Target: molybdopterin oxidoreductase from Spirochaetaceae, possibly a single domain of it: MIAENQRLIKLRTREDELTCIVCPIGCRMRITPEDGDLKVEGNRCKRGEIYAREEFSDPRRIVTATCALTGGEARRLSVKSSSGVPVDQIPRFLNALYELRIPAPVKSGDIIAENLGNSGVDLVSTMTVNAVAK

Starting binder, a nanobody: QVQLQESGGGSVQAGGSLRLSCVASGSISNIIITDWYRQAPGKQRELVAGITRSGYTVYGDFVKGRFTISRDNAKNTVYLQMDSLKPEDTAVYYCAALVRLSYGDYTDYWGHGTQVTVSS

Every structure and every verdict below comes from computation; nothing here has been tested at the bench.

### S102A

Entry: S102A, binder against the target: a predicted improvement on the starting design. Residue 102 sits in CDR3 (numbering simply runs along the chain). The serine hydrogen-bonds to the target's K80. Alanine can't do that, and instead rests against the target's I62. Elsewhere, the binder's S29 picks up a hydrogen bond to the backbone of S82, R100 gains contact with R60, and Y106 with Y51. My inference is that a small nonpolar side chain suits the spot beside I62 well enough to make up for the lost hydrogen bond. A102 is carried forward, so this is now the best design so far.

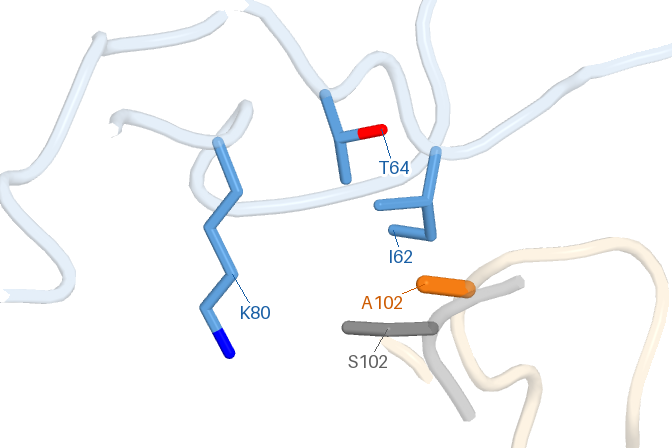
S102A in close-up, with the old side chain in gray, the new one in orange, and the target's I62, T64 and K80 in blue. Only one of the repeated predictions is pictured each time, with dashes for its possible hydrogen bonds; only those that persist from model to model count as bonds in the text.

### S54H + L101T + Y106G

For the S54H, L101T and Y106G variant, we'd expect binding to be weaker than that of the best design so far. In CDR2, H54 keeps the serine's hydrogen bonds to the target's E54 and adds contact with E54 and D58. The two CDR3 swaps give ground: T101 loses a light touch on I62, and G106 drops Y51 and only grazes I21. In CDR1, S29 and N30 both lose their hydrogen bonds to the backbone of S82, while I32 gains contact with Y51. Glycine has no side chain to replace the tyrosine's ring, which probably costs something, but three swaps came together and none can be blamed alone. The best design so far stays as it was.

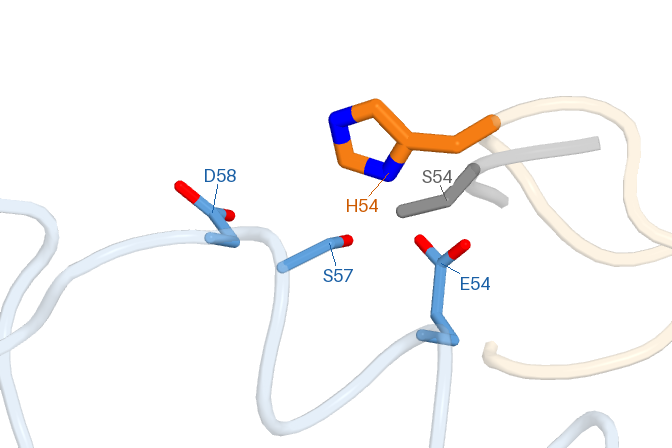
S54H in close-up, with the old binder laid onto the new pose and the target's E54, S57 and D58 drawn.

### S54H + Y56F + G104N

Looked at S54H, Y56F and G104N today. Predicted call: reduces binding. H54 reaches further this time, touching the target's E4, L8, E54 and D58 and hydrogen-bonding to both E54 and D58. F56, also in CDR2, gives up the tyrosine's hydrogen bond to S57 but adds N5 and I9 to its contacts. N104, in CDR3, touches nothing steadily, just like the glycine before it. Further off, the binder's R53 loses its salt bridge with D58, S29 its hydrogen bond to S82, and R100 its contact with R60. Those losses may outweigh the local gains, though the contacts can't say which swap brings them on. None of the three is kept.

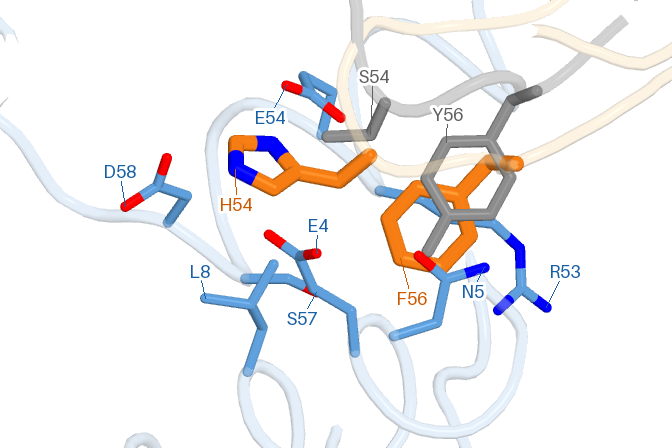
Y56F and S54H in close-up, beside the target's E4, N5, L8, R53, E54, S57 and D58.

### G104N

G104N is a predicted loss for binding, here as a lone swap on the best design so far. Neither the glycine nor the asparagine has a steady contact with the target, so the drop isn't about anything residue 104 holds directly. What changes is around it: R100 and A102 both come away from I62, and S29 loses its hydrogen bond to S82. Glycine is the most flexible residue, so a likely reading is that a side chain here disturbs how CDR3 sits. G104 stays.

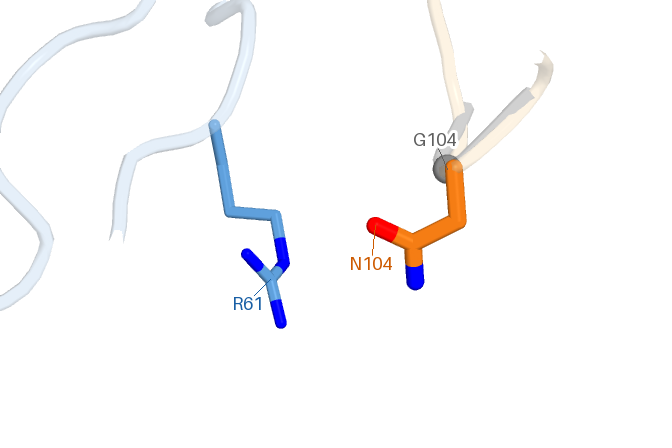
G104N in close-up, with the target's R61 drawn.

### S54H

In this binder, S54H on its own is predicted to reduce binding, and by a wide margin. The serine's hydrogen bonds to the target's E54 are well defined in the best design so far, but with histidine the model never settles on a convincing way for the two proteins to meet. That is odd, because the two earlier candidates carrying H54 both kept those hydrogen bonds. The contacts don't explain the difference. S54 stays for now.

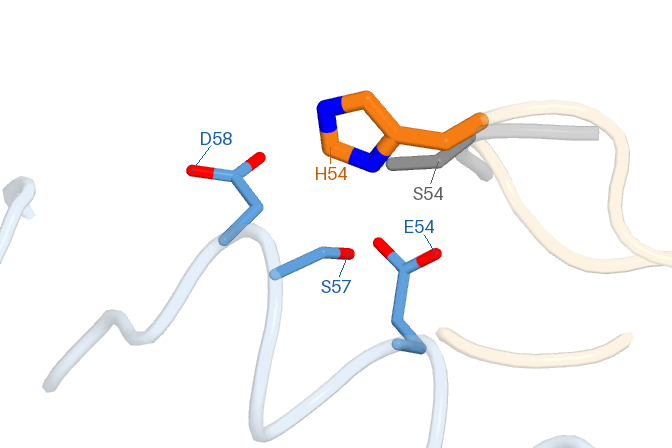
S54H in close-up, with the variant laid onto the earlier design's pose near the target's E54, S57 and D58.

### L101T

Entry: L101T, binder against the target: a predicted regression from the best design so far. Residue 101 is in CDR3, and both the leucine and the threonine only brush the target's I62. The visible losses are elsewhere: N30 drops its hydrogen bond to the backbone of S82 and its contact with S83, and R100 leaves R60. Threonine is smaller and more polar than leucine, so it is probably a poorer fit for a greasy neighbor, but that light touch alone hardly accounts for the result. L101 stays.

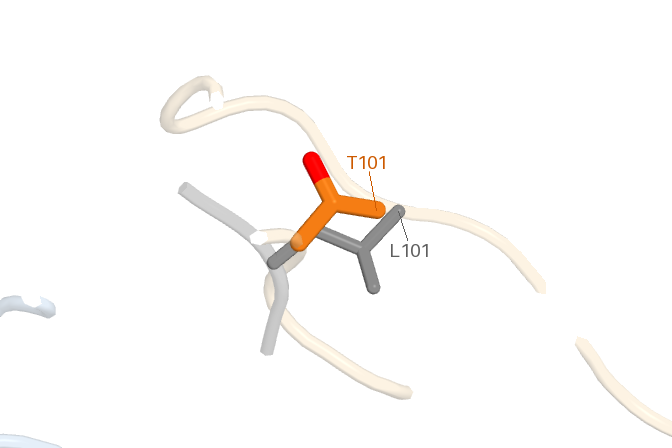
L101T in close-up, where no target residue is close enough to be drawn.

### I32H + Y106W

For the I32H and Y106W variant, we'd expect binding to be far weaker than that of the best design so far. I32, in CDR1, skims the target's E54, while Y106, in CDR3, lies against I21 and Y51. With both swaps in place, the model offers no binding mode it trusts, so there are no new contacts to compare. Tryptophan is bulkier than tyrosine and may not fit where Y106 sits, but the pair can't be separated. Both original residues stay.

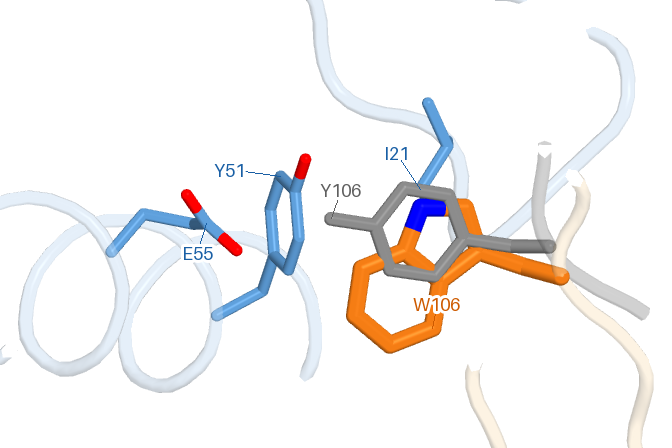
Y106W in close-up, with the target's I21, Y51 and E55 drawn.

### N30W + R53I + Y103F

Looked at N30W, R53I and Y103F today. Predicted call: reduces binding, heavily. In the best design so far, N30 (CDR1) hydrogen-bonds to the backbone of S82 and G84 and sits against S83. The binder's R53 (CDR2) forms salt bridges with the target's E54 and D58, and Y103 (CDR3) lightly meets T64. The variant gives no reliable pose. The clearest chemical problem is that isoleucine carries no charge, so it can't replace arginine's salt bridges to two acids. How much the other two swaps add is unknown. All three are dropped.

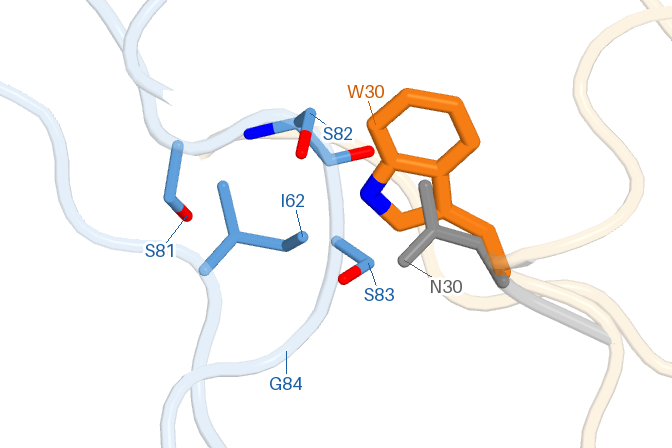
N30W in close-up, with the variant laid onto the earlier design's pose near the target's I62, S81, S82, S83 and G84.

### S54H + Y56F

S54H with Y56F is a predicted loss for binding. H54 holds the hydrogen bonds to the target's E54 and also touches E54 and D58. F56 still lies across I50, R53, E54 and S57, but without a hydroxyl it can't make the tyrosine's hydrogen bond to S57. S29 also loses its bond to S82, and A102 its contact with I62. The missing hydrogen bond is a plausible part of the cost, though the two swaps came as a pair. The best design so far is unchanged.

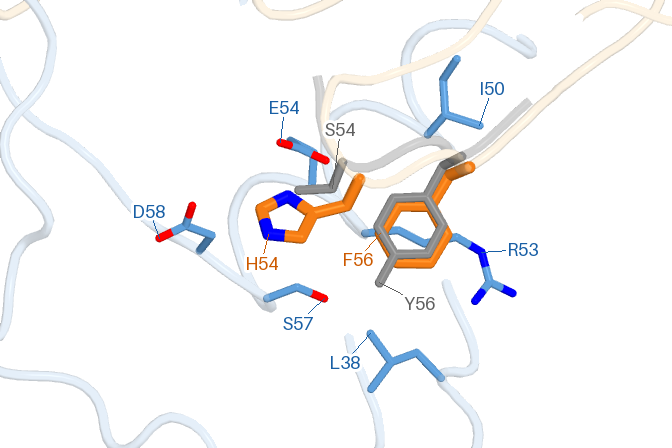
Y56F and S54H in close-up, with the target's L38, I50, R53, E54, S57 and D58 drawn.

### S29D + S54H + Y106G

In this binder, S29D, S54H and Y106G together are predicted to boost binding. That isn't obvious from the swapped positions. D29, in CDR1, loses the serine's hydrogen bond to S82 and only skims S83, and G106 gives up Y51. H54 keeps its hydrogen bonds to the target's E54 and adds contact with E54 and D58, a sensible place for a side chain that can carry positive charge. I32 also reaches Y51, L47 reaches R47, and the backbone of Y59 bonds to K46.

H54 and G106 also appeared together in a weaker candidate, but that one had L101T and lacked S29D. Either difference could matter, and the contacts don't settle it. All three swaps are carried forward, alongside A102.

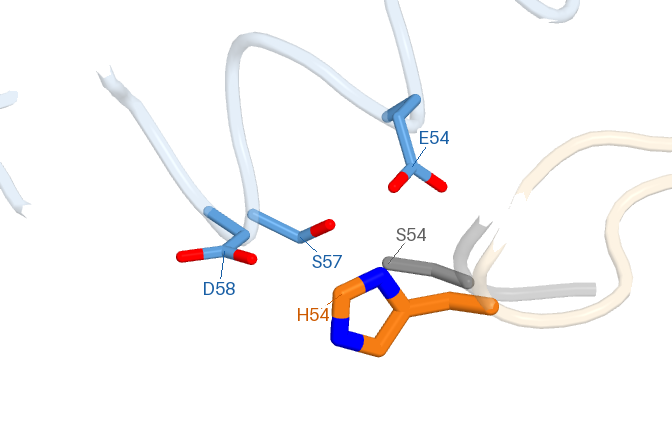
S54H in close-up, with the target's E54, S57 and D58 drawn.

### D29P + T52Y + L98A

Entry: D29P, T52Y and L98A, binder against the target: a large predicted regression from the best design so far. D29 had little to lose, with only a faint touch on S83. T52, in CDR2, is busier: it sits against I50 and E54 and hydrogen-bonds to E54. L98, in CDR3, covers V22. No dependable pose comes out of the variant. Tyrosine is much larger than threonine, and alanine offers less greasy surface than leucine, so either could hurt, but the trio can't be untangled. D29, T52 and L98 remain.

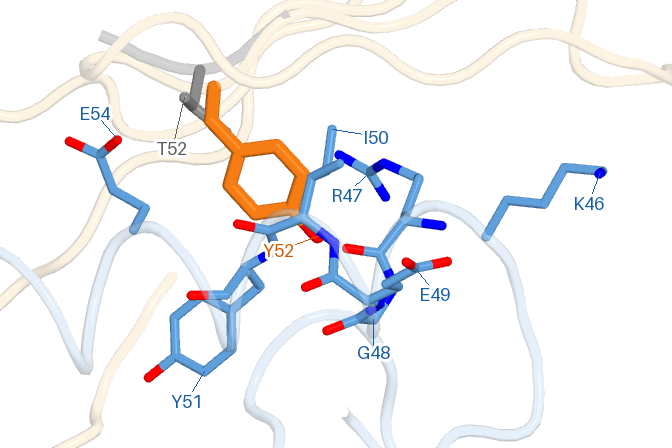
T52Y in close-up, with the variant laid onto the earlier design's pose near the target's K46, R47, G48, E49, I50, Y51 and E54.

### N30E + Y103L + D108E

For the N30E, Y103L and D108E variant, we'd expect binding to be far weaker than that of the best design so far. E30 still touches S83 but loses the asparagine's hydrogen bond to the backbone of S82. L103 loses the faint contact with T64. E108, in CDR3, keeps the salt bridge with the target's R47, as expected when one acid replaces another. R100 also lets go of R60, and A102 of I62. The lost hydrogen bond at residue 30 probably contributes, but the listed changes look modest for so large a drop. None of the swaps is kept.

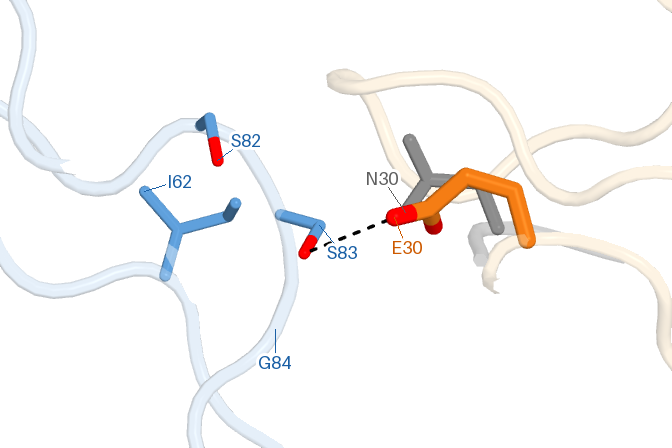
N30E in close-up, with the target's I62, S82, S83 and G84 drawn.

### R100G + Y103M

Looked at R100G and Y103M today. Predicted call: reduces binding, by a lot. In CDR3, R100 forms a salt bridge with the target's E55, hydrogen-bonds to the backbone of R60, and lies against R60 and I62. G100 just skims I21 and I62. M103 loses the light touch on T64, and N30 loses its hydrogen bond to S82. Glycine has no side chain and no charge to offer E55, which is the likeliest reason for the drop, although Y103M came along with it. R100 and Y103 stay.

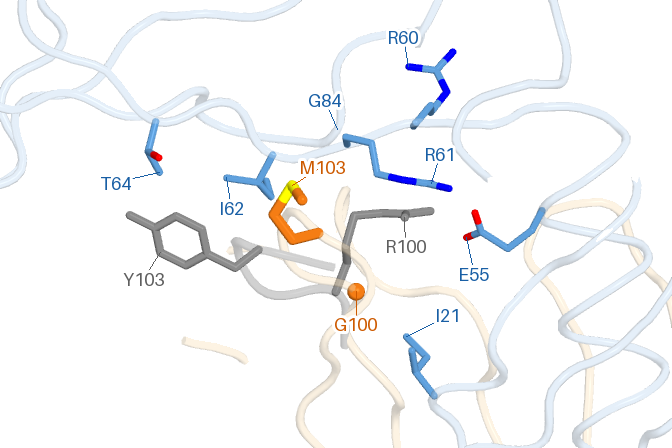
R100G and Y103M in close-up, with the target's I21, E55, R60, R61, I62, T64 and G84 drawn.

### Y56F + V58A

Y56F with V58A is a predicted gain for binding. Both are in CDR2. In the best design so far, Y56 no longer shows its hydrogen bond to S57, so phenylalanine has less to lose here than before. F56 touches N5, I9, I50, R53, E54 and S57, a wider footprint than the tyrosine's. A58 is smaller than valine yet still meets K46 and I50. A nonpolar ring reaching the target's I9 and I50 is good chemistry, though the credit belongs to the pair. F56 and A58 join D29, H54, A102 and G106.

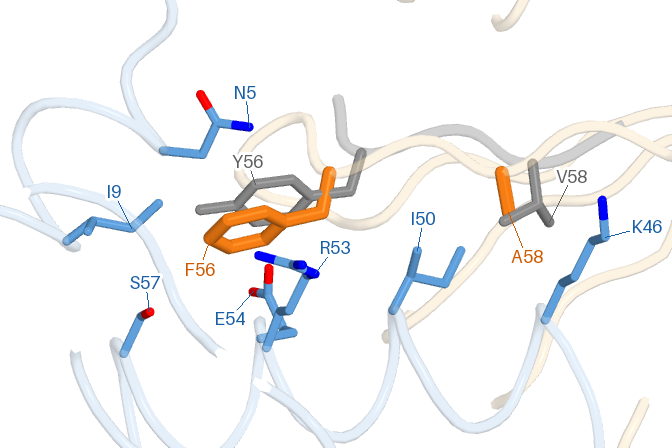
Y56F and V58A in close-up, with the target's N5, I9, K46, I50, R53, E54 and S57 drawn.

### A58K

In this binder, A58K is predicted to reduce binding. On paper the lysine adds contacts: it still meets K46 and I50, and it gains a salt bridge with the target's E49. But it also places a positive charge against K46, which is positive too, and that repulsion may offset the new bridge. L98 also loses its contact with I21. A58 stays.

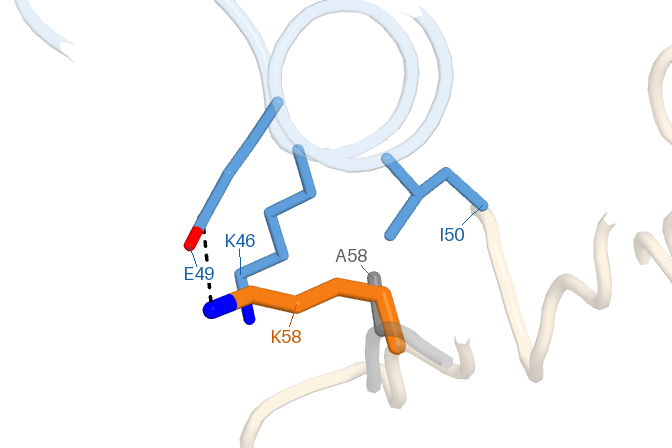
A58K in close-up, with the target's K46, E49 and I50 drawn.

### I51F + Y59R + D108N

Entry: I51F, Y59R and D108N, binder against the target: no predicted change from the best design so far. F51 grazes I50 just as the isoleucine did. R59 keeps the hydrogen bond to K46, which comes from the binder's backbone and so needn't depend on the side chain. N108 swaps the salt bridge with R47 for hydrogen bonds to R47 and to the backbone of V22, a trade that may roughly break even. With nothing gained overall, none of the three is carried forward.

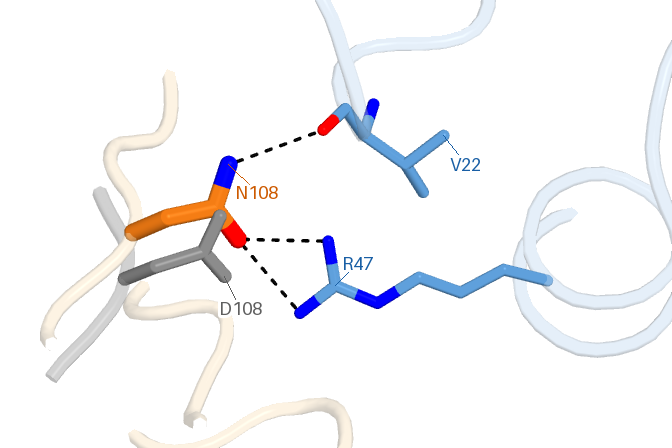
D108N in close-up, with the target's V22 and R47 drawn.

### N30T + Y59G + G104S

For the N30T, Y59G and G104S variant, we'd expect binding to be far weaker than that of the best design so far. T30 loses both the hydrogen bond to the backbone of S82 and the contact with S83. G59 keeps its backbone hydrogen bond to K46. S104 loses a faint touch on I21, and R100 comes off R60 and I62. Threonine's shorter side chain may not reach what asparagine reached, but the three swaps can't be separated. The best design so far stands.

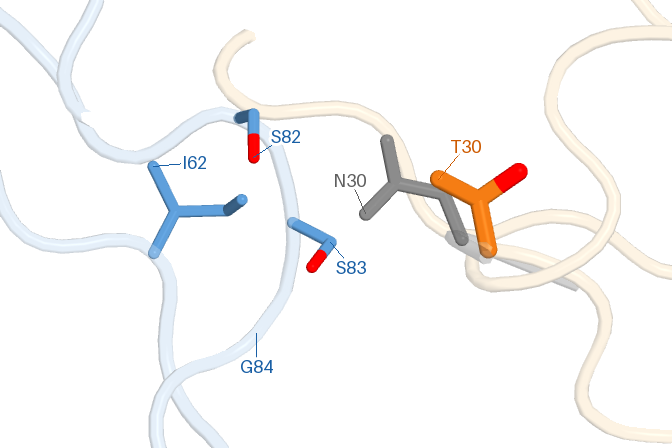
N30T in close-up, with the target's I62, S82, S83 and G84 drawn.

### Where the design ends up

The overall best carries S29D, S54H, Y56F, V58A, S102A and Y106G. It is predicted to bind far better than the starting nanobody, with moderate confidence in the modelled interface.

Final design: QVQLQESGGGSVQAGGSLRLSCVASGSIDNIIITDWYRQAPGKQRELVAGITRHGFTAYGDFVKGRFTISRDNAKNTVYLQMDSLKPEDTAVYYCAALVRLAYGDGTDYWGHGTQVTVSS

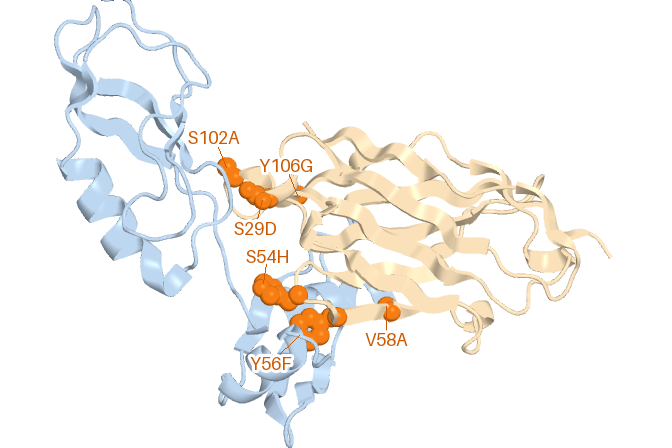
The whole final complex, with the target in pale blue, the binder in pale orange, and the side chains that differ from the start shown as orange spheres.

### What this target wants from a binder

The predictions favor matching charge to charge. R100 should stay a long, positive side chain facing the target's E55; losing it came with a steep predicted drop, though Y103M was present too. Acids at 35 and 108 pair with the target's R47, and D61 pairs with K46. At 108, asparagine was tolerated in a neutral trio, so the full charge may not be essential there.

N30 looks worth keeping for its hydrogen bond to the backbone of S82. Tryptophan, glutamate and threonine all appeared in much weaker candidates, though never alone. T52, which bonds to the target's E54, deserves the same caution.

In CDR2, the predictions favor a flat nonpolar ring at 56 and a small side chain at 58, where lysine did worse by itself. H54 suits the acidic E54 and D58 only in the right company: it failed alone and paid off alongside S29D and Y106G. In CDR3, keep L98 greasy against I21 and V22, keep L101, and use alanine at 102 near I62. Leave 104 as glycine, since asparagine alone was predicted to hurt. Above all, avoid adding positive charge beside K46, and avoid bulk where the loops already fit closely.